# Fitting a nanobody to a strand of a bacterial nucleotidyltransferase domain

This site, on a bacterial nucleotidyltransferase domain-containing protein, posed a problem of mixed chemistry. A strand bearing leucines and a tyrosine offered nonpolar surface, but it ended in a glutamate and lay beside helices carrying lysines. A nanobody had to cover the greasy part while leaving the nearby charges and backbone groups either paired or in water.

Target sequence: MVTKQQIKQLTMKIVRDFNPVRVILFGSYGYGEPDENSDVDLLVVLPSVENRIRKSSEIHRSVFSGFPLDVIVYSEQSLNERLKKEDFFLREIIQKGQLLYETPDA

Starting nanobody: EVQLVESGGGLVQAGESLRLSCAASGSLSKYKLVGWYRQPPGKQREGVAAIMALDIEKYAESVKGRFAISKANAKNTVYLQMNSLRPEDTAVYYCKVLLGIIDYWGQGTQVTVSS

The predicted pose of the binder on its target:
Amino acid sequence: MVTKQQIKQLTMKIVRDFNPVRVILFGSYGYGEPDENSDVDLLVVLPSVENRIRKSSEIHRSVFSGFPLDVIVYSEQSLNERLKKEDFFLREIIQKGQLLYETPDA
Amino acid sequence: EVQLVESGGGLVQAGESLRLSCAASGSLSKYKLVGWYRQPPGKQREGVAAIMALDIEKYAESVKGRFAISKANAKNTVYLQMNSLRPEDTAVYYCKVLLGIIDYWGQGTQVTVSS
């Protein structure tokens, strides 16, 4: 099982290296009941993103978490566009997720 | 509905300290974020300090090392200790909490730092 301290340390690495607008913990560690097979699920919101899939892979390689990790990436603009289209998956993350980081400029 | 009441503002000399308090009407544990923001004269509101999940703290670069955010869960109160105050810290200071997807703001308290 991944600990609170491990998730905190991971978050601070992402903040330091990628300067996100927000980092949100979702899934079983965020609002469910995690087990030994559960991923840590993060939504990382960046100021801008050219390719979300490539940026996610870059973050995965950079942090080398040592535990199962799933990172999804949105720019602030693309996240807002998806929420306006009533994307229930993203809406649940925003409503129920744990806010691990938000930049002071937001 | 959330009610936030800030206090502790006032007029001080540069180099002095102030401590702001924000009393919340409900339990702090319900909030995704508790924090302090400020609006300097003629400028947009900007973030100062916040406590997020897992007790992660964030500070604006201009206040790091001088300001400290804290909370007392038993008192439903958020604090901002402001040390080594400068004239550029002059602003209306607001407490904010995030409940679900909704931001709630206090009325603000004026901090004026004279040289």

The structures and outcomes described here all came from a predictive model, and binding was never measured. Residues are numbered sequentially along each chain, not by an antibody scheme.

In the starting model, the binder's CDR2 lay along target residues Q98 to E102 and reached the helix carrying K4 to T11. CDR1 and CDR3 met the target around Q95 and at E102, which formed a salt bridge with the binder's K96. A script chose each replacement, and each variant was compared with the incumbent, the best design up to that point.

## 1. A53V

The CDR2 replacement A53V ranked far worse than the starting design. The alanine had rested against target Q98 and L100 while its backbone hydrogen-bonded to that of L99. With valine, the nanobody could not be placed reliably. A branched side chain may have been awkward where the two backbones came so close, and the alanine stayed.

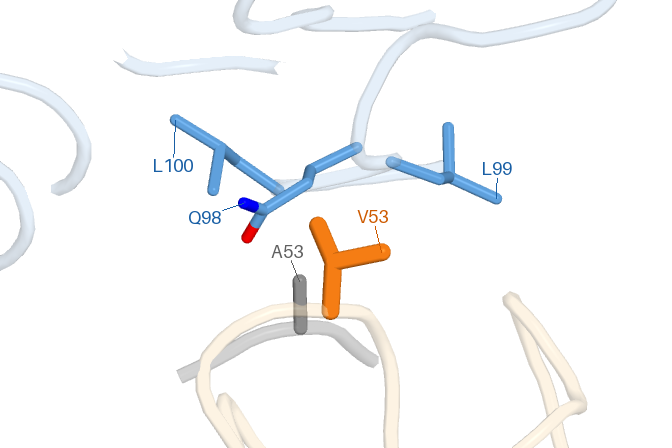
A53V laid onto the earlier design's pose near target Q98, L99 and L100, with the old side chain gray, the new one orange and target residues blue. These views use one predicted model apiece and draw its polar contacts as dashes; only those that persist from model to model count as bonds in the text.

## 2. L33V

In CDR1, L33V was predicted to be harmful. The leucine had touched both L99 and E102 of the target, whereas the variant gave no dependable pose. Valine is similarly nonpolar but shorter, so lost reach was a plausible cause. The starting design remained the incumbent.

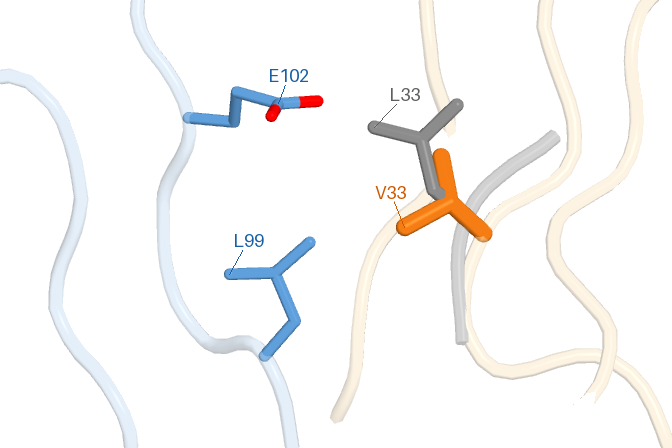
L33V beside target L99 and E102.

## 3. D103Y

With D103Y in CDR3, the design ranked far better and became the incumbent. The aspartate had made no consistent contact with the target, while the tyrosine lay against target E102 and hydrogen-bonded to it. A phenol can donate a hydrogen bond to a carboxylate while its ring covers the glutamate's methylenes. Removing a negative charge near E102 may also have helped, though this variant could not separate the two effects.

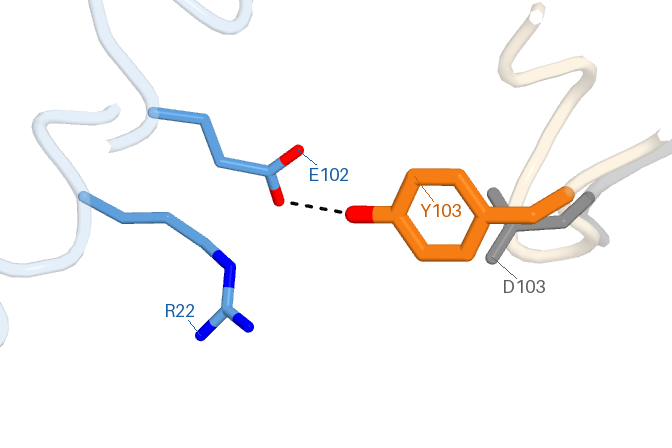
D103Y with target R22 and E102.

## 4. I101T

I101T, also in CDR3, was predicted to be harmless but brought no gain, so it was not kept. Threonine sat against target Q95 just as isoleucine had. This contact with a polar residue at the end of a helix apparently did not require a large hydrophobic side chain.

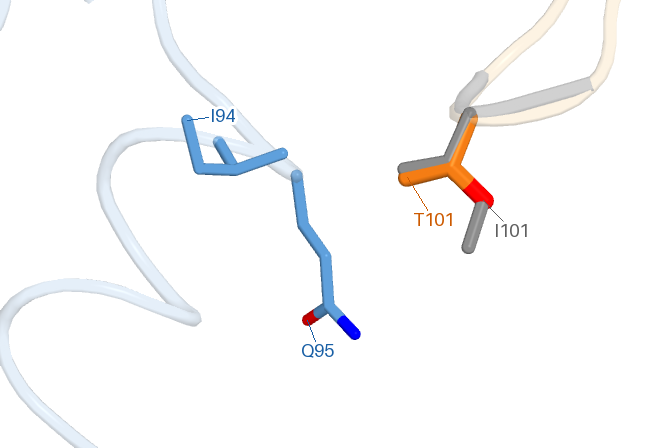
I101T next to target I94 and Q95.

## 5. M52G

Removing a CDR2 side chain through M52G made the design rank far worse. The methionine had stretched across target L100, Y101 and E102, and without it no convincing complex emerged. Glycine presumably left that stretch of strand uncovered and may also have loosened the loop. The incumbent kept its methionine.

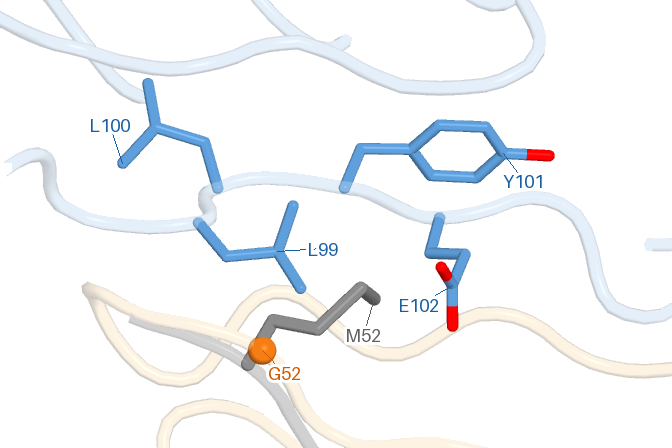
M52G along target L99, L100, Y101 and E102.

## 6. L54F

The CDR2 variant L54F ranked about level with the incumbent and was set aside. Leucine had contacted target K4, I7 and L100, where helix met strand. Phenylalanine retained those partners and reached target L25 as well. There seemed to be room for a ring, but the added contact earned nothing evident.

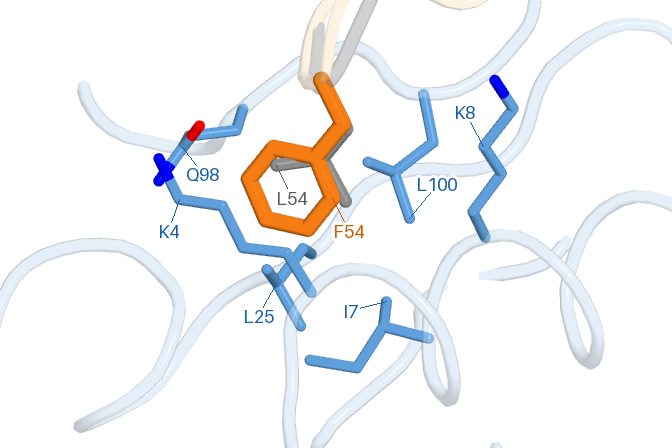
L54F among target K4, I7, K8, L25, Q98 and L100.

## 7. K58I

K58I, in CDR2, was predicted to be helpful and joined D103Y in the incumbent. The lysine had leaned on target Y101 and P104 without forming a salt bridge. Isoleucine kept both contacts and added target M12. Elsewhere, binder M52 gained target L99, while binder A53 lost L100. A patch of tyrosine, proline and methionine probably suited an uncharged neighbour better than one whose ammonium group needed water.

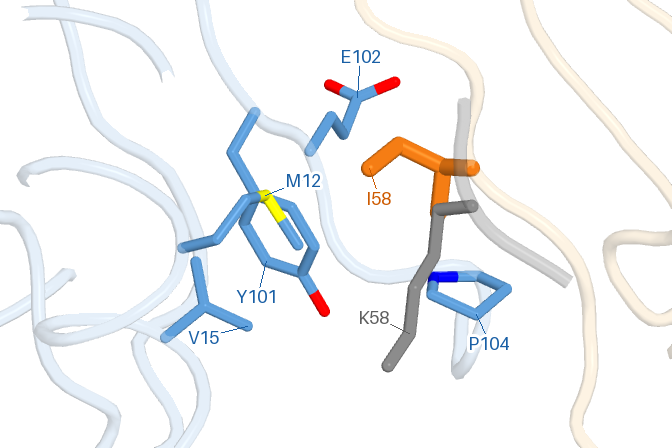
K58I with target M12, V15, Y101, E102 and P104.

## 8. L54F

Tried on the new incumbent, L54F again left the ranking essentially unchanged. The ring picked up target L25 and gave up K8, while K4, I7 and L100 stayed in contact. Agreement across both backgrounds suggested that either hydrophobic residue could serve here, and leucine was retained.

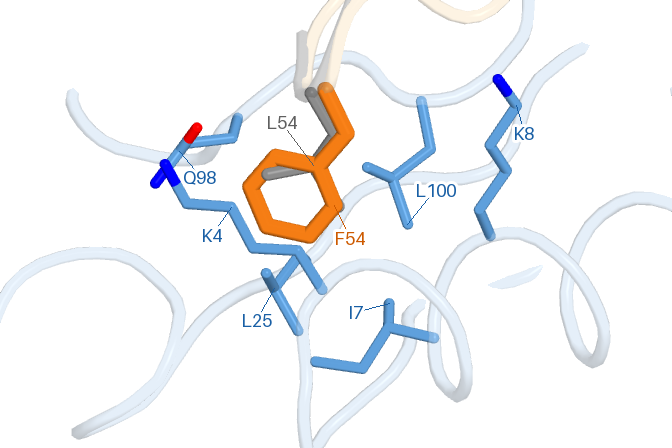
L54F in the later background, near target K4, I7, K8, L25 and L100.

## 9. I58A

Trimming the newly installed isoleucine with I58A ranked better still, and alanine was carried forward. It lost target M12 but still met Y101 and P104. The binder's framework residue A60 now reached P104 too, and binder A53 regained target L100 while losing Q98. The smaller side chain may have let this part of the nanobody settle closer to the target. Contact with M12 was evidently not needed to improve on the original lysine.

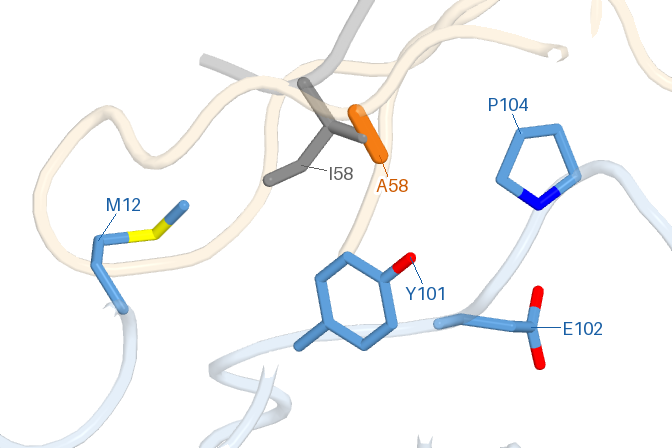
I58A facing target M12, Y101, E102 and P104.

## 10. A58P

At the same position, A58P was predicted to be very harmful. Proline held on to target Y101, but both it and binder A60 lost touch with target P104. Although small and nonpolar, proline restricts the backbone and lacks an amide hydrogen, so it probably distorted the segment that approached P104. Alanine stayed in place.

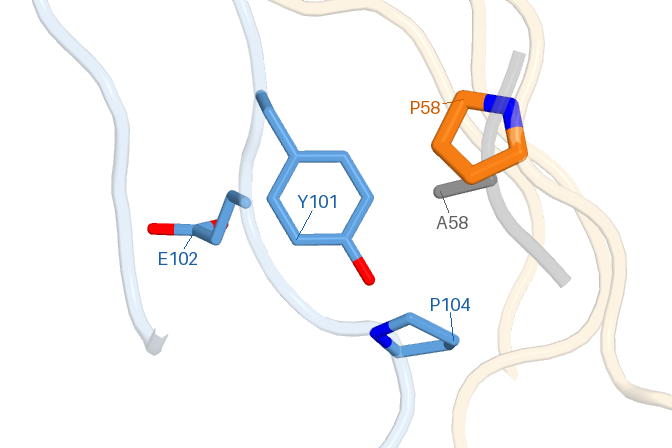
A58P near target Y101, E102 and P104.

## 11. L33V

When L33V was repeated on the current incumbent, it again ranked worse and was dropped. This time the contacts could be read: valine touched target L99 but no longer E102, and binder M52 lost its own contact with L99. That supported the idea that leucine's length helped it span the strand, and perhaps helped position the methionine.

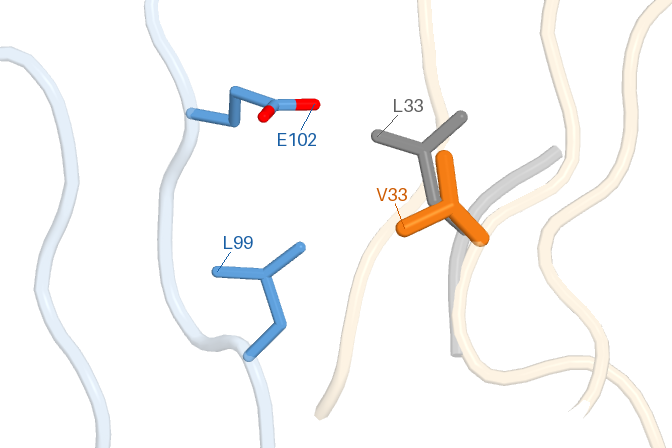
L33V in the later background, with target L99 and E102.

## 12. K32H

The CDR1 replacement K32H ranked worse than the incumbent. Lysine had hydrogen-bonded to the backbone of target I94, Q95 and G97, where a helix gave way to a loop. Histidine only grazed G97 and L99. Carbonyl oxygens exposed at the end of a helix are good partners for an ammonium group, and the shorter, mostly neutral imidazole probably could not stand in for one. Lysine was kept.

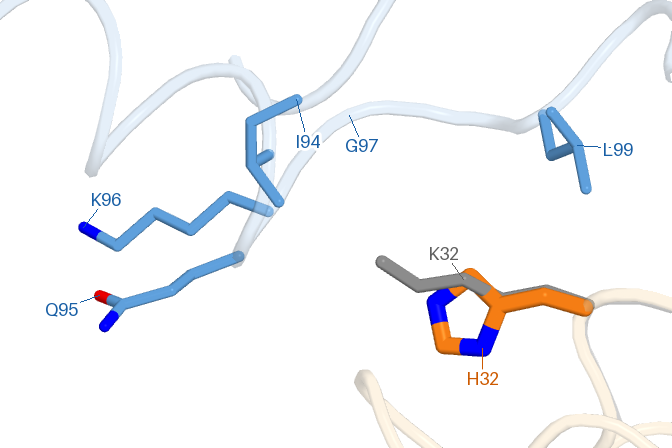
K32H beside target I94, Q95, K96, G97 and L99.

## 13. Y59I

Y59I, in CDR2, came out as harmless in the prediction, with no advantage that would displace the incumbent. Tyrosine had only brushed target P104 and D105, and isoleucine made similarly faint contact with P104. The side chain appeared peripheral, even though its neighbour at binder position 58 was sensitive to replacement.

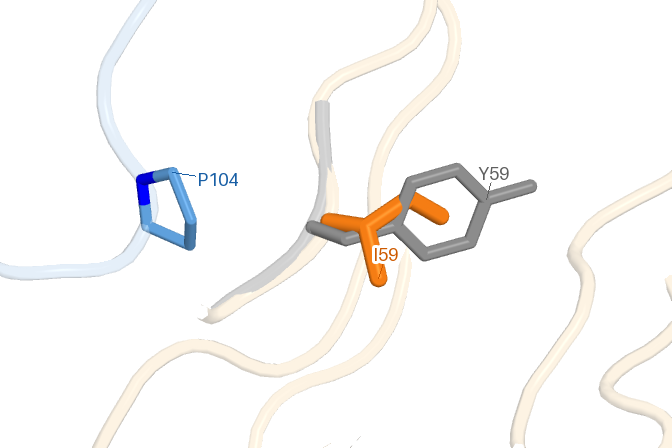
Y59I with target P104.

## 14. K32W

Placing tryptophan in CDR1 through K32W ranked far worse, and the variant was discarded. The indole lay against target Q98, but the hydrogen bonds to the backbone of I94, Q95 and G97 were gone. Aromatic surface seemed a poor exchange for those polar interactions, and the extra bulk may have added to the cost.

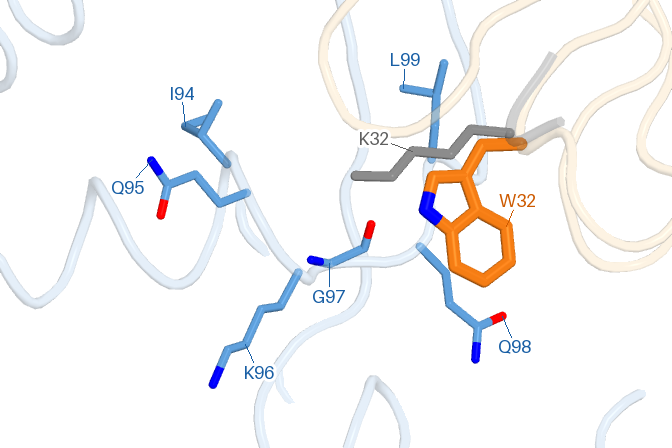
K32W alongside target I94 through L99.

## 15. M52V

The prediction for M52V in CDR2 was strongly harmful, so methionine remained. Valine still met target L99 and L100 but fell short of Y101 and E102. Binder A53 also lost target L100, and binder A58 lost P104. Taken with the glycine variant, this suggested that the position depended on a side chain long enough to lie along the strand, which a short hydrophobic one could not do.

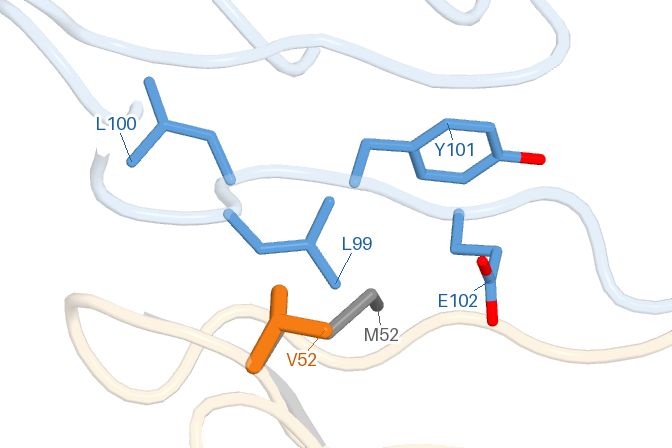
M52V against target L99, L100, Y101 and E102.

## 16. A53I

A53I, in CDR2, ranked worse and was not adopted. The backbone hydrogen bond to target L99 survived, but the side chain now contacted Q98 and L99 instead of L100. Binder L54 gained a backbone hydrogen bond to target K8, while binder M52 lost E102. As with valine, branching close to the backbone may have disturbed the seating of the loop. The contacts did not explain why the larger isoleucine cost less than valine had in the starting background.

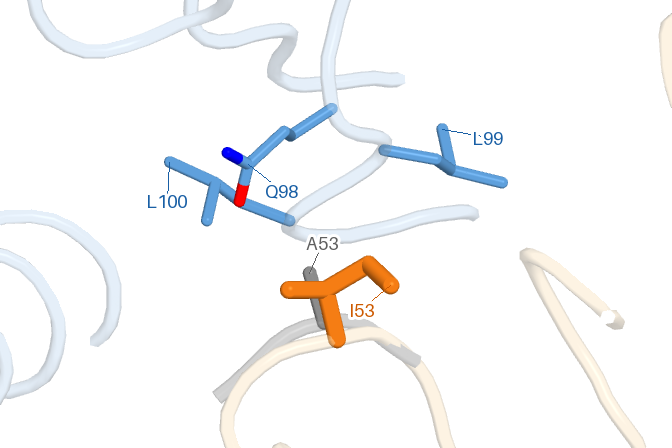
A53I with target Q98, L99 and L100.

## 17. K32I

The variant carrying K32I in CDR1 ranked far worse, leaving the incumbent unchanged. Isoleucine touched target L99, but its hydrocarbon side chain had no donor for the backbone of I94, Q95 and G97. Histidine, tryptophan and isoleucine differ widely in shape, yet each lost these hydrogen bonds, making that loss the likeliest common cause.

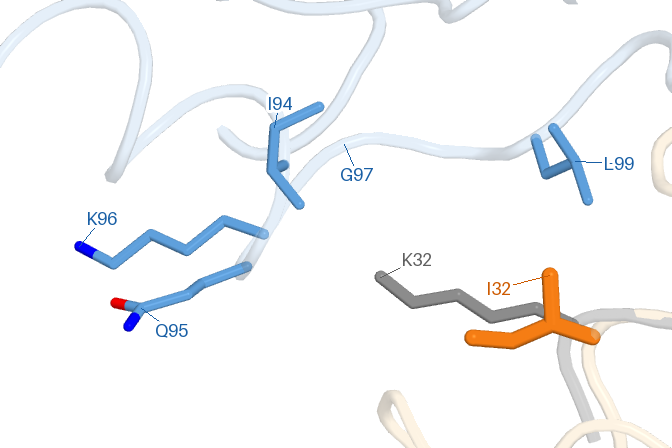
K32I near target I94, Q95, K96, G97 and L99.

## The resulting design

The best design overall carried D103Y and K58A, the latter reached by way of isoleucine, and it ranked far better than the start.

Final nanobody: EVQLVESGGGLVQAGESLRLSCAASGSLSKYKLVGWYRQPPGKQREGVAAIMALDIEAYAESVKGRFAISKANAKNTVYLQMNSLRPEDTAVYYCKVLLGIIYYWGQGTQVTVSS

Its interface was predicted with confidence. CDR2 still followed the target strand, and binder Y103 had joined binder K96 at target E102. Target P104 lay against binder A58 and A60 and made a backbone hydrogen bond with the framework residue G47.

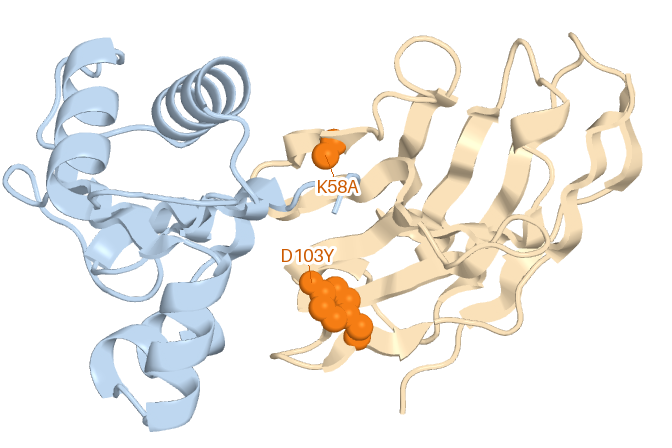
The whole final complex, with the target pale blue, the binder pale orange and the side chains changed by K58A and D103Y as orange spheres.

## What this target asked of a binder

At the centre, the predictions favoured a close nonpolar fit along target L99 to E102. That meant a long, flexible methionine at binder position 52, leucine at 33, and a small alanine at 53, where the backbones paired. Alanine was also the best residue tried at binder position 58, facing target Y101 and P104. Against the target's first helix, binder position 54 accepted leucine or phenylalanine, while binder I56 made contacts whose importance went untested.

Around that core, the predictions favoured well-placed polar partners: lysine at binder position 32 for the target backbone at I94, Q95 and G97, and tyrosine over aspartate at 103 for target E102. The salt bridge from binder K96 persisted but was never probed. Binder positions 59 and 101 each tolerated the one replacement tried.

The changes to avoid, according to the predictions, were shortening the binder's side chains at 33 or 52, putting β-branched residues at 53, introducing proline at 58, and exchanging the lysine at 32 for a ring or a plain hydrocarbon.